# Designing a nanobody against a Eubacteriales RNA-binding protein

The target is an RNA-binding protein from Eubacteriales, or possibly one domain of it. The site is a largely acidic surface formed by helices, adjoining loops and a short stretch of strand.

Target sequence: MALTSKQRAALRSAANTMDPVYQIGKGEIDDTLKQGIADCIAARELIKVKVLENSEYSAREAADILCEALDCECVQVIGRKFVLFKQKKKESAYTAVLAK

Starting nanobody: QVQLVETGGGLVQPGGSLRLSCTASGFTISSTSMRWVRQAPGKGLEWLSGIIGSRGYTTYADSVKGRFTISRDNAKNTLYLQMNSLQPDDTAVYFCAALRPGGYWGSRNSREGLYWGQGTQVTVSS

Backbone model:
């Protein structure tokens, strides 16, 4: 289900104070990196990722690749960070946030 | 004015091949993320493949991996989907979509933030 503009804004607000839980450095966005991000999303639903300065990828490019590969939402791209979201099928921590 | 126009659909026998084209006007595809999706009769949208950014990172749905190939020709501003080993359950209207400026790449079924083509019919039948 696609996020509305209101839901996306609520998720940005929730993510604003988060620290990145994953960093993308030198090298390709390969299956190992994708699985690592997928595991983080599965556990946390809403995650922030930092793209290190030594990466060949921009934050926008990395976010787009991962959203397509993992079927998740890109909530925000700002500077060298991006925020991804995928709601759990049950017991989601974000049910109330998305209802607003 | 942005426009995406799909061509190359038609009737093909099982086991056959088709190449779909999606010609863009009003923007340059070389650095744009694009995807192919389809809609079978009575079903929702099904994402098939994407090509991301200037690097051209490609992804495929499991249902078409090995049979379909996404590619683009930047000089012709055209996205392609080569479809091989077609079967009756591949029958659908096929759409291309591209990321709008300022948009976000959302879930594979999202229409928000994308430019869309009108679609081209592919029918696989004896």
């Amino acid at each position: 289900m696609a996020l509305t503009s209101k839901q996306r804004a609520a998720l940005r607000s929730a993510a604003n104070t988060m620290d990145p839980v994953y960093q993308i450095g030198k090298g390709e966005i390969d299956d190992t990196l994708k699985q690592g991000i997928a595991d983080c999303i599965a556990a946390r639903e809403l995650i922030k990722v930092k793209v290190l300065e030594n990466s060949e990828y921009s934050a926008r490019e990395a976010a787009d690749i991962l959203c397509e590969a993992l079927d998740c939402e890109c909530v925000q791209v700002i500077g060298r960070k991006f925020v991804l979201f995928k709601q759990k099928k049950k017991e989601s921590a974000y049910t109330a946030v998305l209802a607003k | 004015q942005v426009q995406l126009v799909e061509t190359g659909g038609g009737l093909v026998q099982p086991g056959g091949s088709l190449r779909l084209s999606c010609t863009a006007s009003g923007f340059t595809i070389s650095s744009t993320s694009m995807r192919w999706v389809r809609q079978a009769p009575g079903k929702g949208l099904e994402w098939l493949s994407g090509i991301i950014g200037s690097r051209g990172y490609t992804t495929y749905a499991d249902s078409v991996k090995g049979r379909f190939t996404i590619s683009r020709d930047n000089a012709k501003n055209t996205l392609y989907l080569q479809m091989n080993s077609l079967q009756p359950d591949d029958t659908a209207v096929y759409f291309c979509a591209a990321l709008r400026p300022g948009g976000y790449w959302g879930s594979r079924n999202s229409r928000e933030g994308l430019y869309w083509g009108q679609g081209t019919q592919v029918t696989v039948s004896s």

All structures and outcomes are computed rather than measured, with each effect reflecting how a structure prediction model rates the interface. Numbering runs sequentially along each chain, not by an antibody scheme. Every mutation is in the binder, whose variable loops are CDR1, CDR2 and CDR3.

## Step 1

What does Y104W, a larger ring in CDR3, do to the starting design?

The prediction is essentially unchanged, so tyrosine stays. Both rings rest against target C74, Q76 and V77, while tryptophan trades target R8 for R60. Binder W105 loses its backbone hydrogen bond with target C74 at no evident net cost.

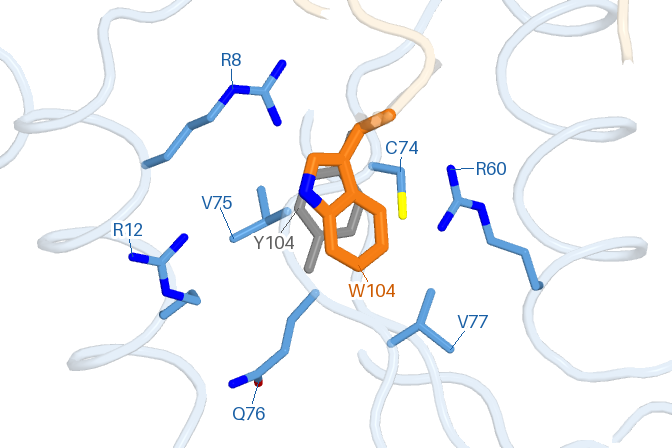
Y104W is shown near target R8, R60, C74, Q76 and V77, with the old side chain gray, the new one orange and target residues blue. These views use one predicted model apiece and draw its polar contacts as dashes; the text counts only contacts that most of the models share.

## Step 2

How does R55N, which shortens and neutralizes a CDR2 side chain, fare?

It brings a predicted loss and is dropped. Arginine lies against target E56 and Y57, forming a salt bridge with E56 and a hydrogen bond to its backbone. The variant cannot be placed reliably, but asparagine may be too small to cover this loop.

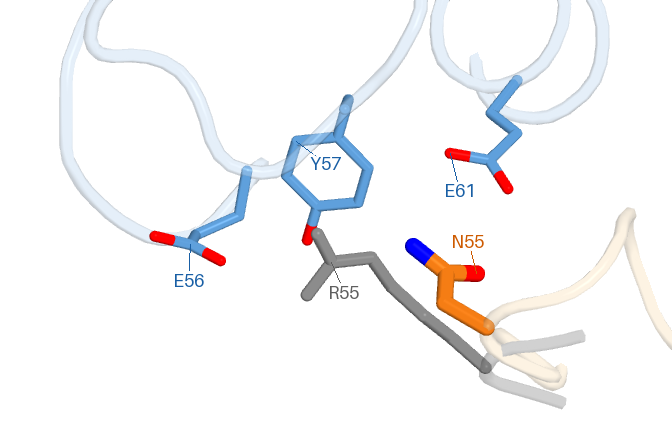
R55N is shown with target E56, Y57 and E61.

## Step 3

What follows from W105F, a smaller ring in CDR3?

The result is about level, and tryptophan remains. Phenylalanine still meets target D64 and E68, but the hydrogen bonds to E68 and C74 disappear. Elsewhere, binder R55 gains a salt bridge with target E28 while loosening its hold on E56, and binder S107 loses a hydrogen bond to target E73.

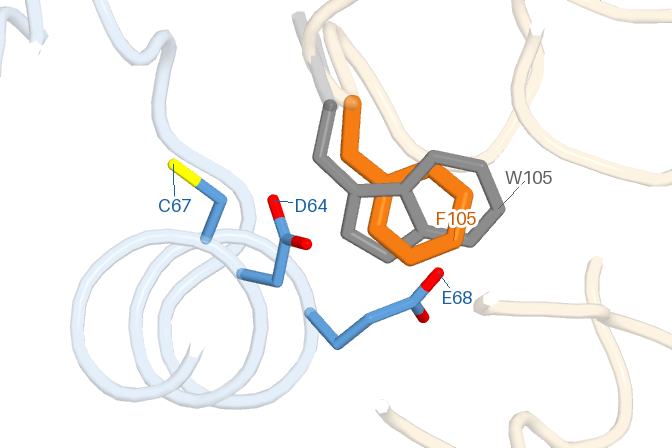
W105F appears beside target D64, C67 and E68.

## Step 4

What happens when R55F puts an aromatic ring in CDR2?

The prediction holds steady, and the mutation is not adopted. Phenylalanine lies against target E56 and Y57 without arginine's polar bonds. Set beside R55N, this suggests that bulk matters more here than charge.

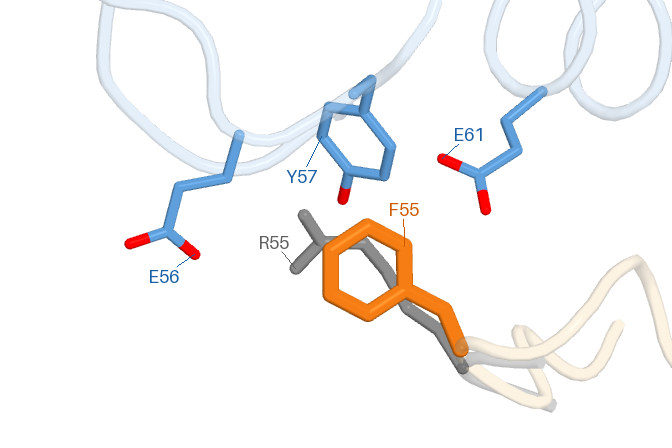
R55F is drawn with target E56, Y57 and E61.

## Step 5

How does the design respond to R108A, which trims a CDR3 side chain?

A predicted loss follows, so arginine stays. It hydrogen-bonds to the backbone of target E68 and A69, and meets D71 through packing and its own backbone. The variant's placement is uncertain, but alanine probably cannot replace those side-chain bonds at the helix end.

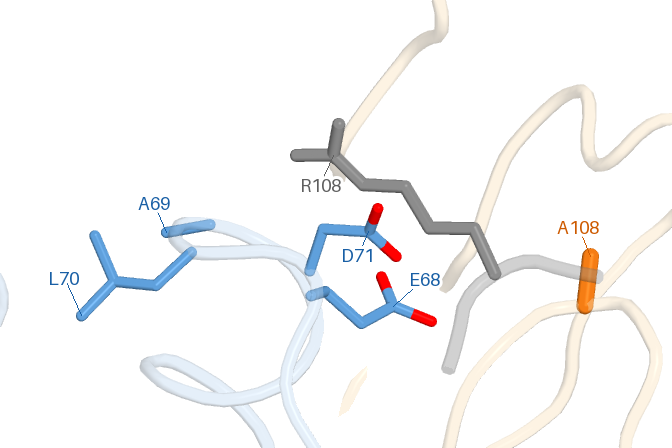
R108A is shown near target E68, A69 and D71.

## Step 6

What do S33N in CDR1 and W105Y in CDR3 do together?

They give a predicted gain and become the best design so far. Serine only grazes target D64, whereas the longer asparagine hydrogen-bonds to it. Tyrosine keeps the packing against target D64 and E68 and adds C67, but gives up hydrogen bonds to E68 and C74. Neither mutation can be credited alone.

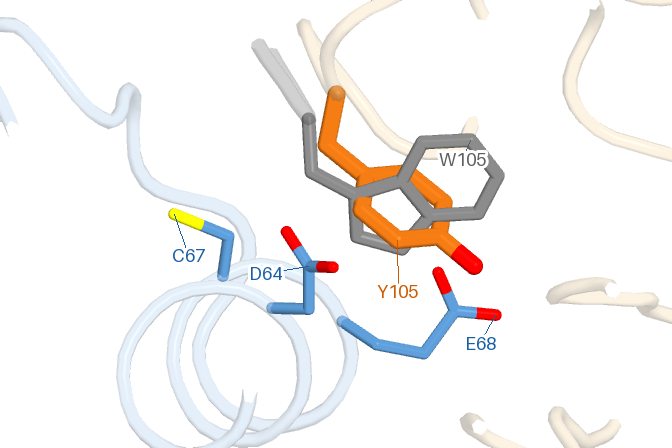
W105Y appears with target D64, C67 and E68.

## Step 7

What is the effect of L114A, a smaller hydrophobic residue in CDR3?

It is a predicted gain and is carried forward. Neither residue touches the target consistently, so the effect may come through loop shape. Binder E112 gains a hydrogen bond to the backbone of target A2, while binder Y105 and R108 lose some packing.

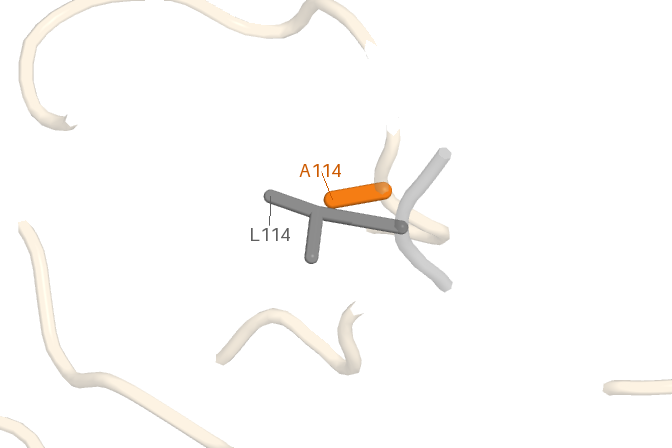
L114A is shown with no target residue close enough to draw.

## Step 8

How does Y57P in CDR2 compare with the best design so far?

The predicted loss is large, and tyrosine is retained. It nestles against target I29 and I65 and hydrogen-bonds to K34 and the I29 backbone. Proline keeps only the I65 contact and may also distort the loop.

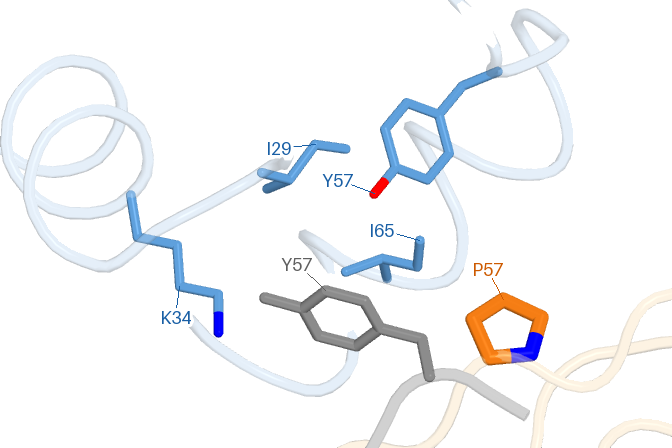
Binder Y57P is drawn with target I29, K34 and I65.

## Step 9

What comes of Y57F, which removes only the hydroxyl?

This is a predicted loss and is discarded. Phenylalanine rests against target K34 and I65, but loses the I29 packing and tyrosine's hydrogen bonds. The hydroxyl appears to anchor the ring.

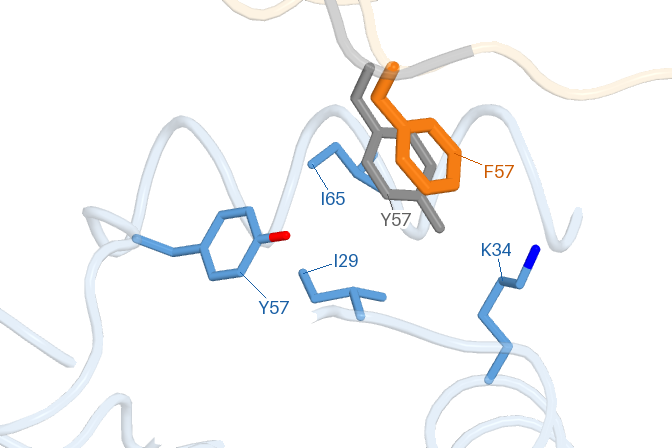
Binder Y57F appears near target I29, K34 and I65.

## Step 10

What does I52S, a small polar residue in CDR2, do?

It causes a large predicted loss, so isoleucine stays. That side chain sits against target D64, I65 and E68 along one helix face. No dependable arrangement emerges for the variant, though serine plausibly leaves a gap there.

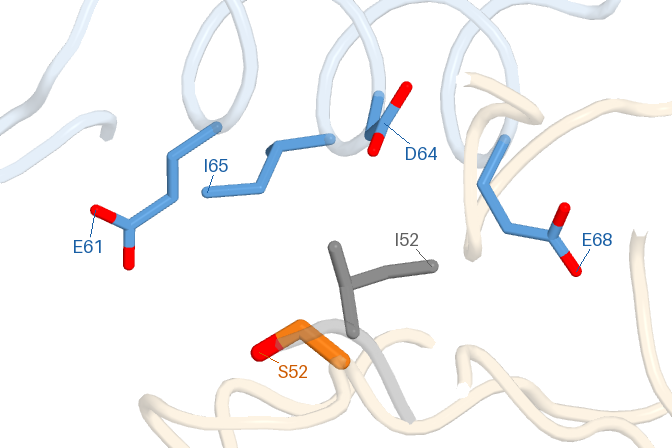
I52S is overlaid on the earlier design's pose, near target D64, I65 and E68.

## Step 11

How does N109L, a polar-to-hydrophobic swap in CDR3, turn out?

A predicted gain makes this the best design so far. Asparagine just brushes target D71, and leucine has no lasting target contact. Binder R35 gains packing against target E68, but the contacts do not clearly explain the result.

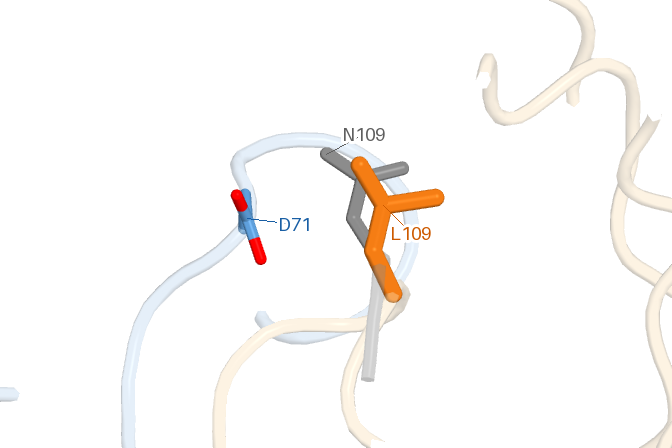
N109L is shown with target D71.

## Step 12

What happens when Y57W in CDR2 accompanies S107K in CDR3?

The pair yields a predicted loss and is set aside. Tryptophan lies against target K34 and I65 without tyrosine's hydrogen bonds. Lysine presses against target E73, which serine only skims, and binder Y104 and Y105 gain hydrogen bonds. The losses at position 57 may outweigh these additions, though neither mutation is tested alone.

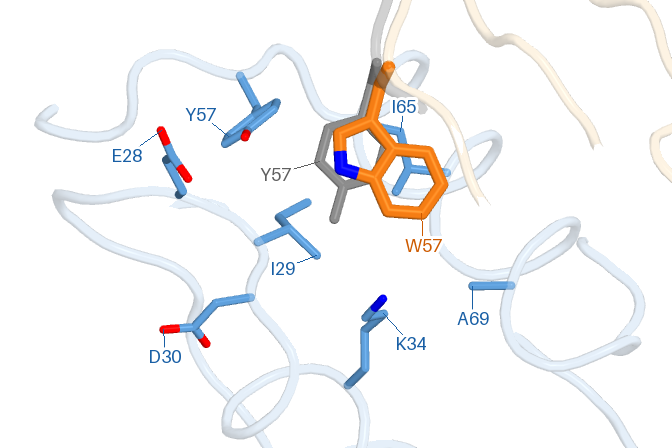
Binder Y57W is drawn with target I29, K34, I65 and A69.

## Step 13

How does Y57V, a short branched side chain, fare?

It registers a predicted loss, and tyrosine remains. Valine touches target I65 but gives up I29 and K34. Proline keeps the same contact with a larger loss, hinting at an additional backbone penalty.

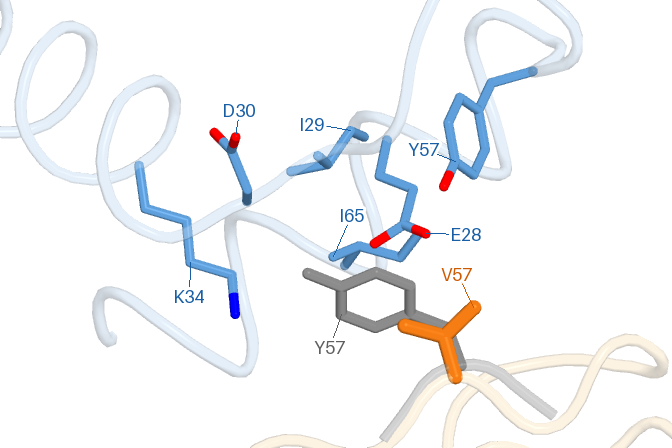
Binder Y57V appears beside target I29, K34 and I65.

## Step 14

What results from combining Y105F and E112R in CDR3?

The outcome is a predicted loss, so neither is kept. Binder Y105 by now only skims the target, while phenylalanine settles against target R60, D64 and C74. Binder E112 grazes target A2, whereas arginine hydrogen-bonds to the backbone of target L3. These added contacts explain neither the loss nor which mutation causes it.

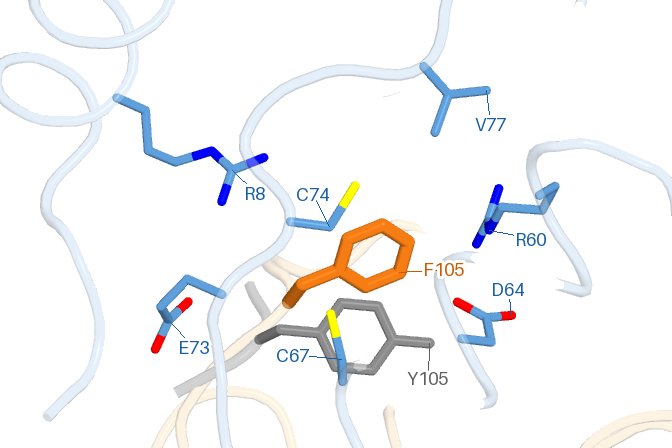
Y105F is shown near target R60, D64 and C74.

## Step 15

What does Y104E, a negative charge in CDR3, bring?

It brings a predicted loss and is not retained. Tyrosine has no stable target contact at this stage, while glutamate forms a salt bridge with target R8. The contacts leave the loss unexplained, although extra negative charge may suit this acidic site poorly.

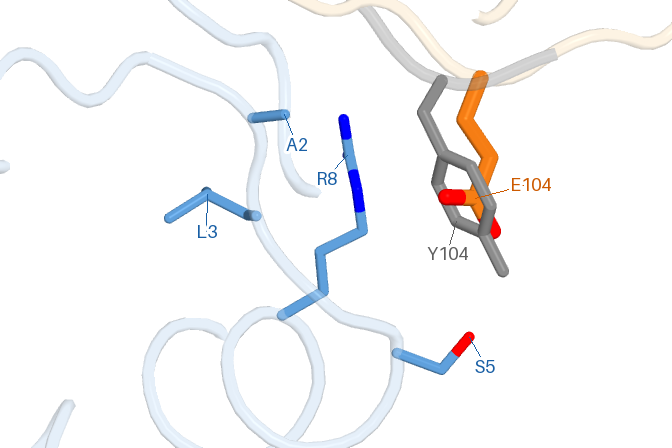
Y104E is drawn with target A2, L3, S5 and R8.

## Step 16

How do R55N in CDR2 and R108I in CDR3 fare together?

They produce a large predicted loss and are rejected. Binder R55 covers target E56, Y57 and E61, now forming its salt bridge with E61, while binder R108 bonds to the backbone of target E68 and A69. The variant cannot be positioned with confidence. Steps 2 and 5 suggest that losing each arginine contributes.

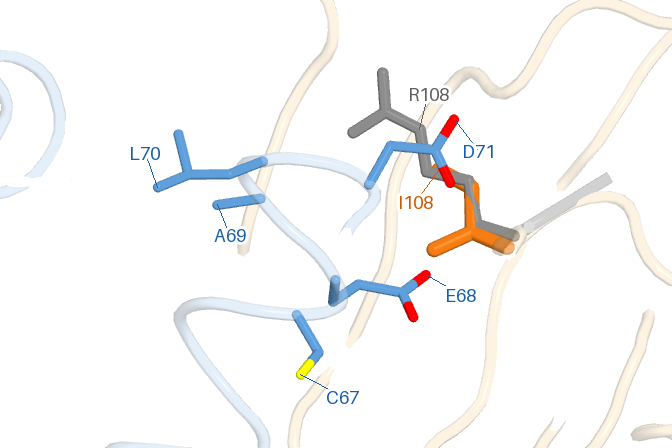
R108I is overlaid on the earlier design's pose, near target E68, A69 and D71.

## What the predictions favor

The overall best design comes from step 11. It carries S33N, W105Y, N109L and L114A, and shows a large predicted gain over the start, with a confidently modelled interface.

Final nanobody: QVQLVETGGGLVQPGGSLRLSCTASGFTISSTNMRWVRQAPGKGLEWLSGIIGSRGYTTYADSVKGRFTISRDNAKNTLYLQMNSLQPDDTAVYFCAALRPGGYYGSRLSREGAYWGQGTQVTVSS

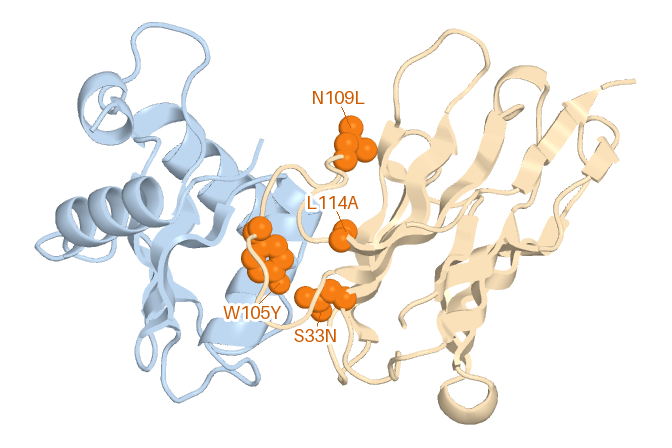
The final complex is shown with the target pale blue, the binder pale orange and side chains that differ from the start as orange spheres.

The predictions favor a binder that covers the target helix bearing D64, I65 and E68. In CDR2, that means hydrophobic I52, a bulky residue such as arginine or phenylalanine at 55, and tyrosine at 57, whose hydroxyl can reach target K34 and the I29 backbone. In CDR3, R108 donates hydrogen bonds to the helix end. Binder N33 bonds to target D64, while binder R35 and W47 engage target E68 and binder K65 pairs with target D31, although these contributions are not tested separately.

Leucine at binder position 109 and alanine at 114 are also favored, despite making no steady contact. The predictions argue against shrinking binder positions 52, 55 or 108, replacing the tyrosine at 57, or placing glutamate at 104.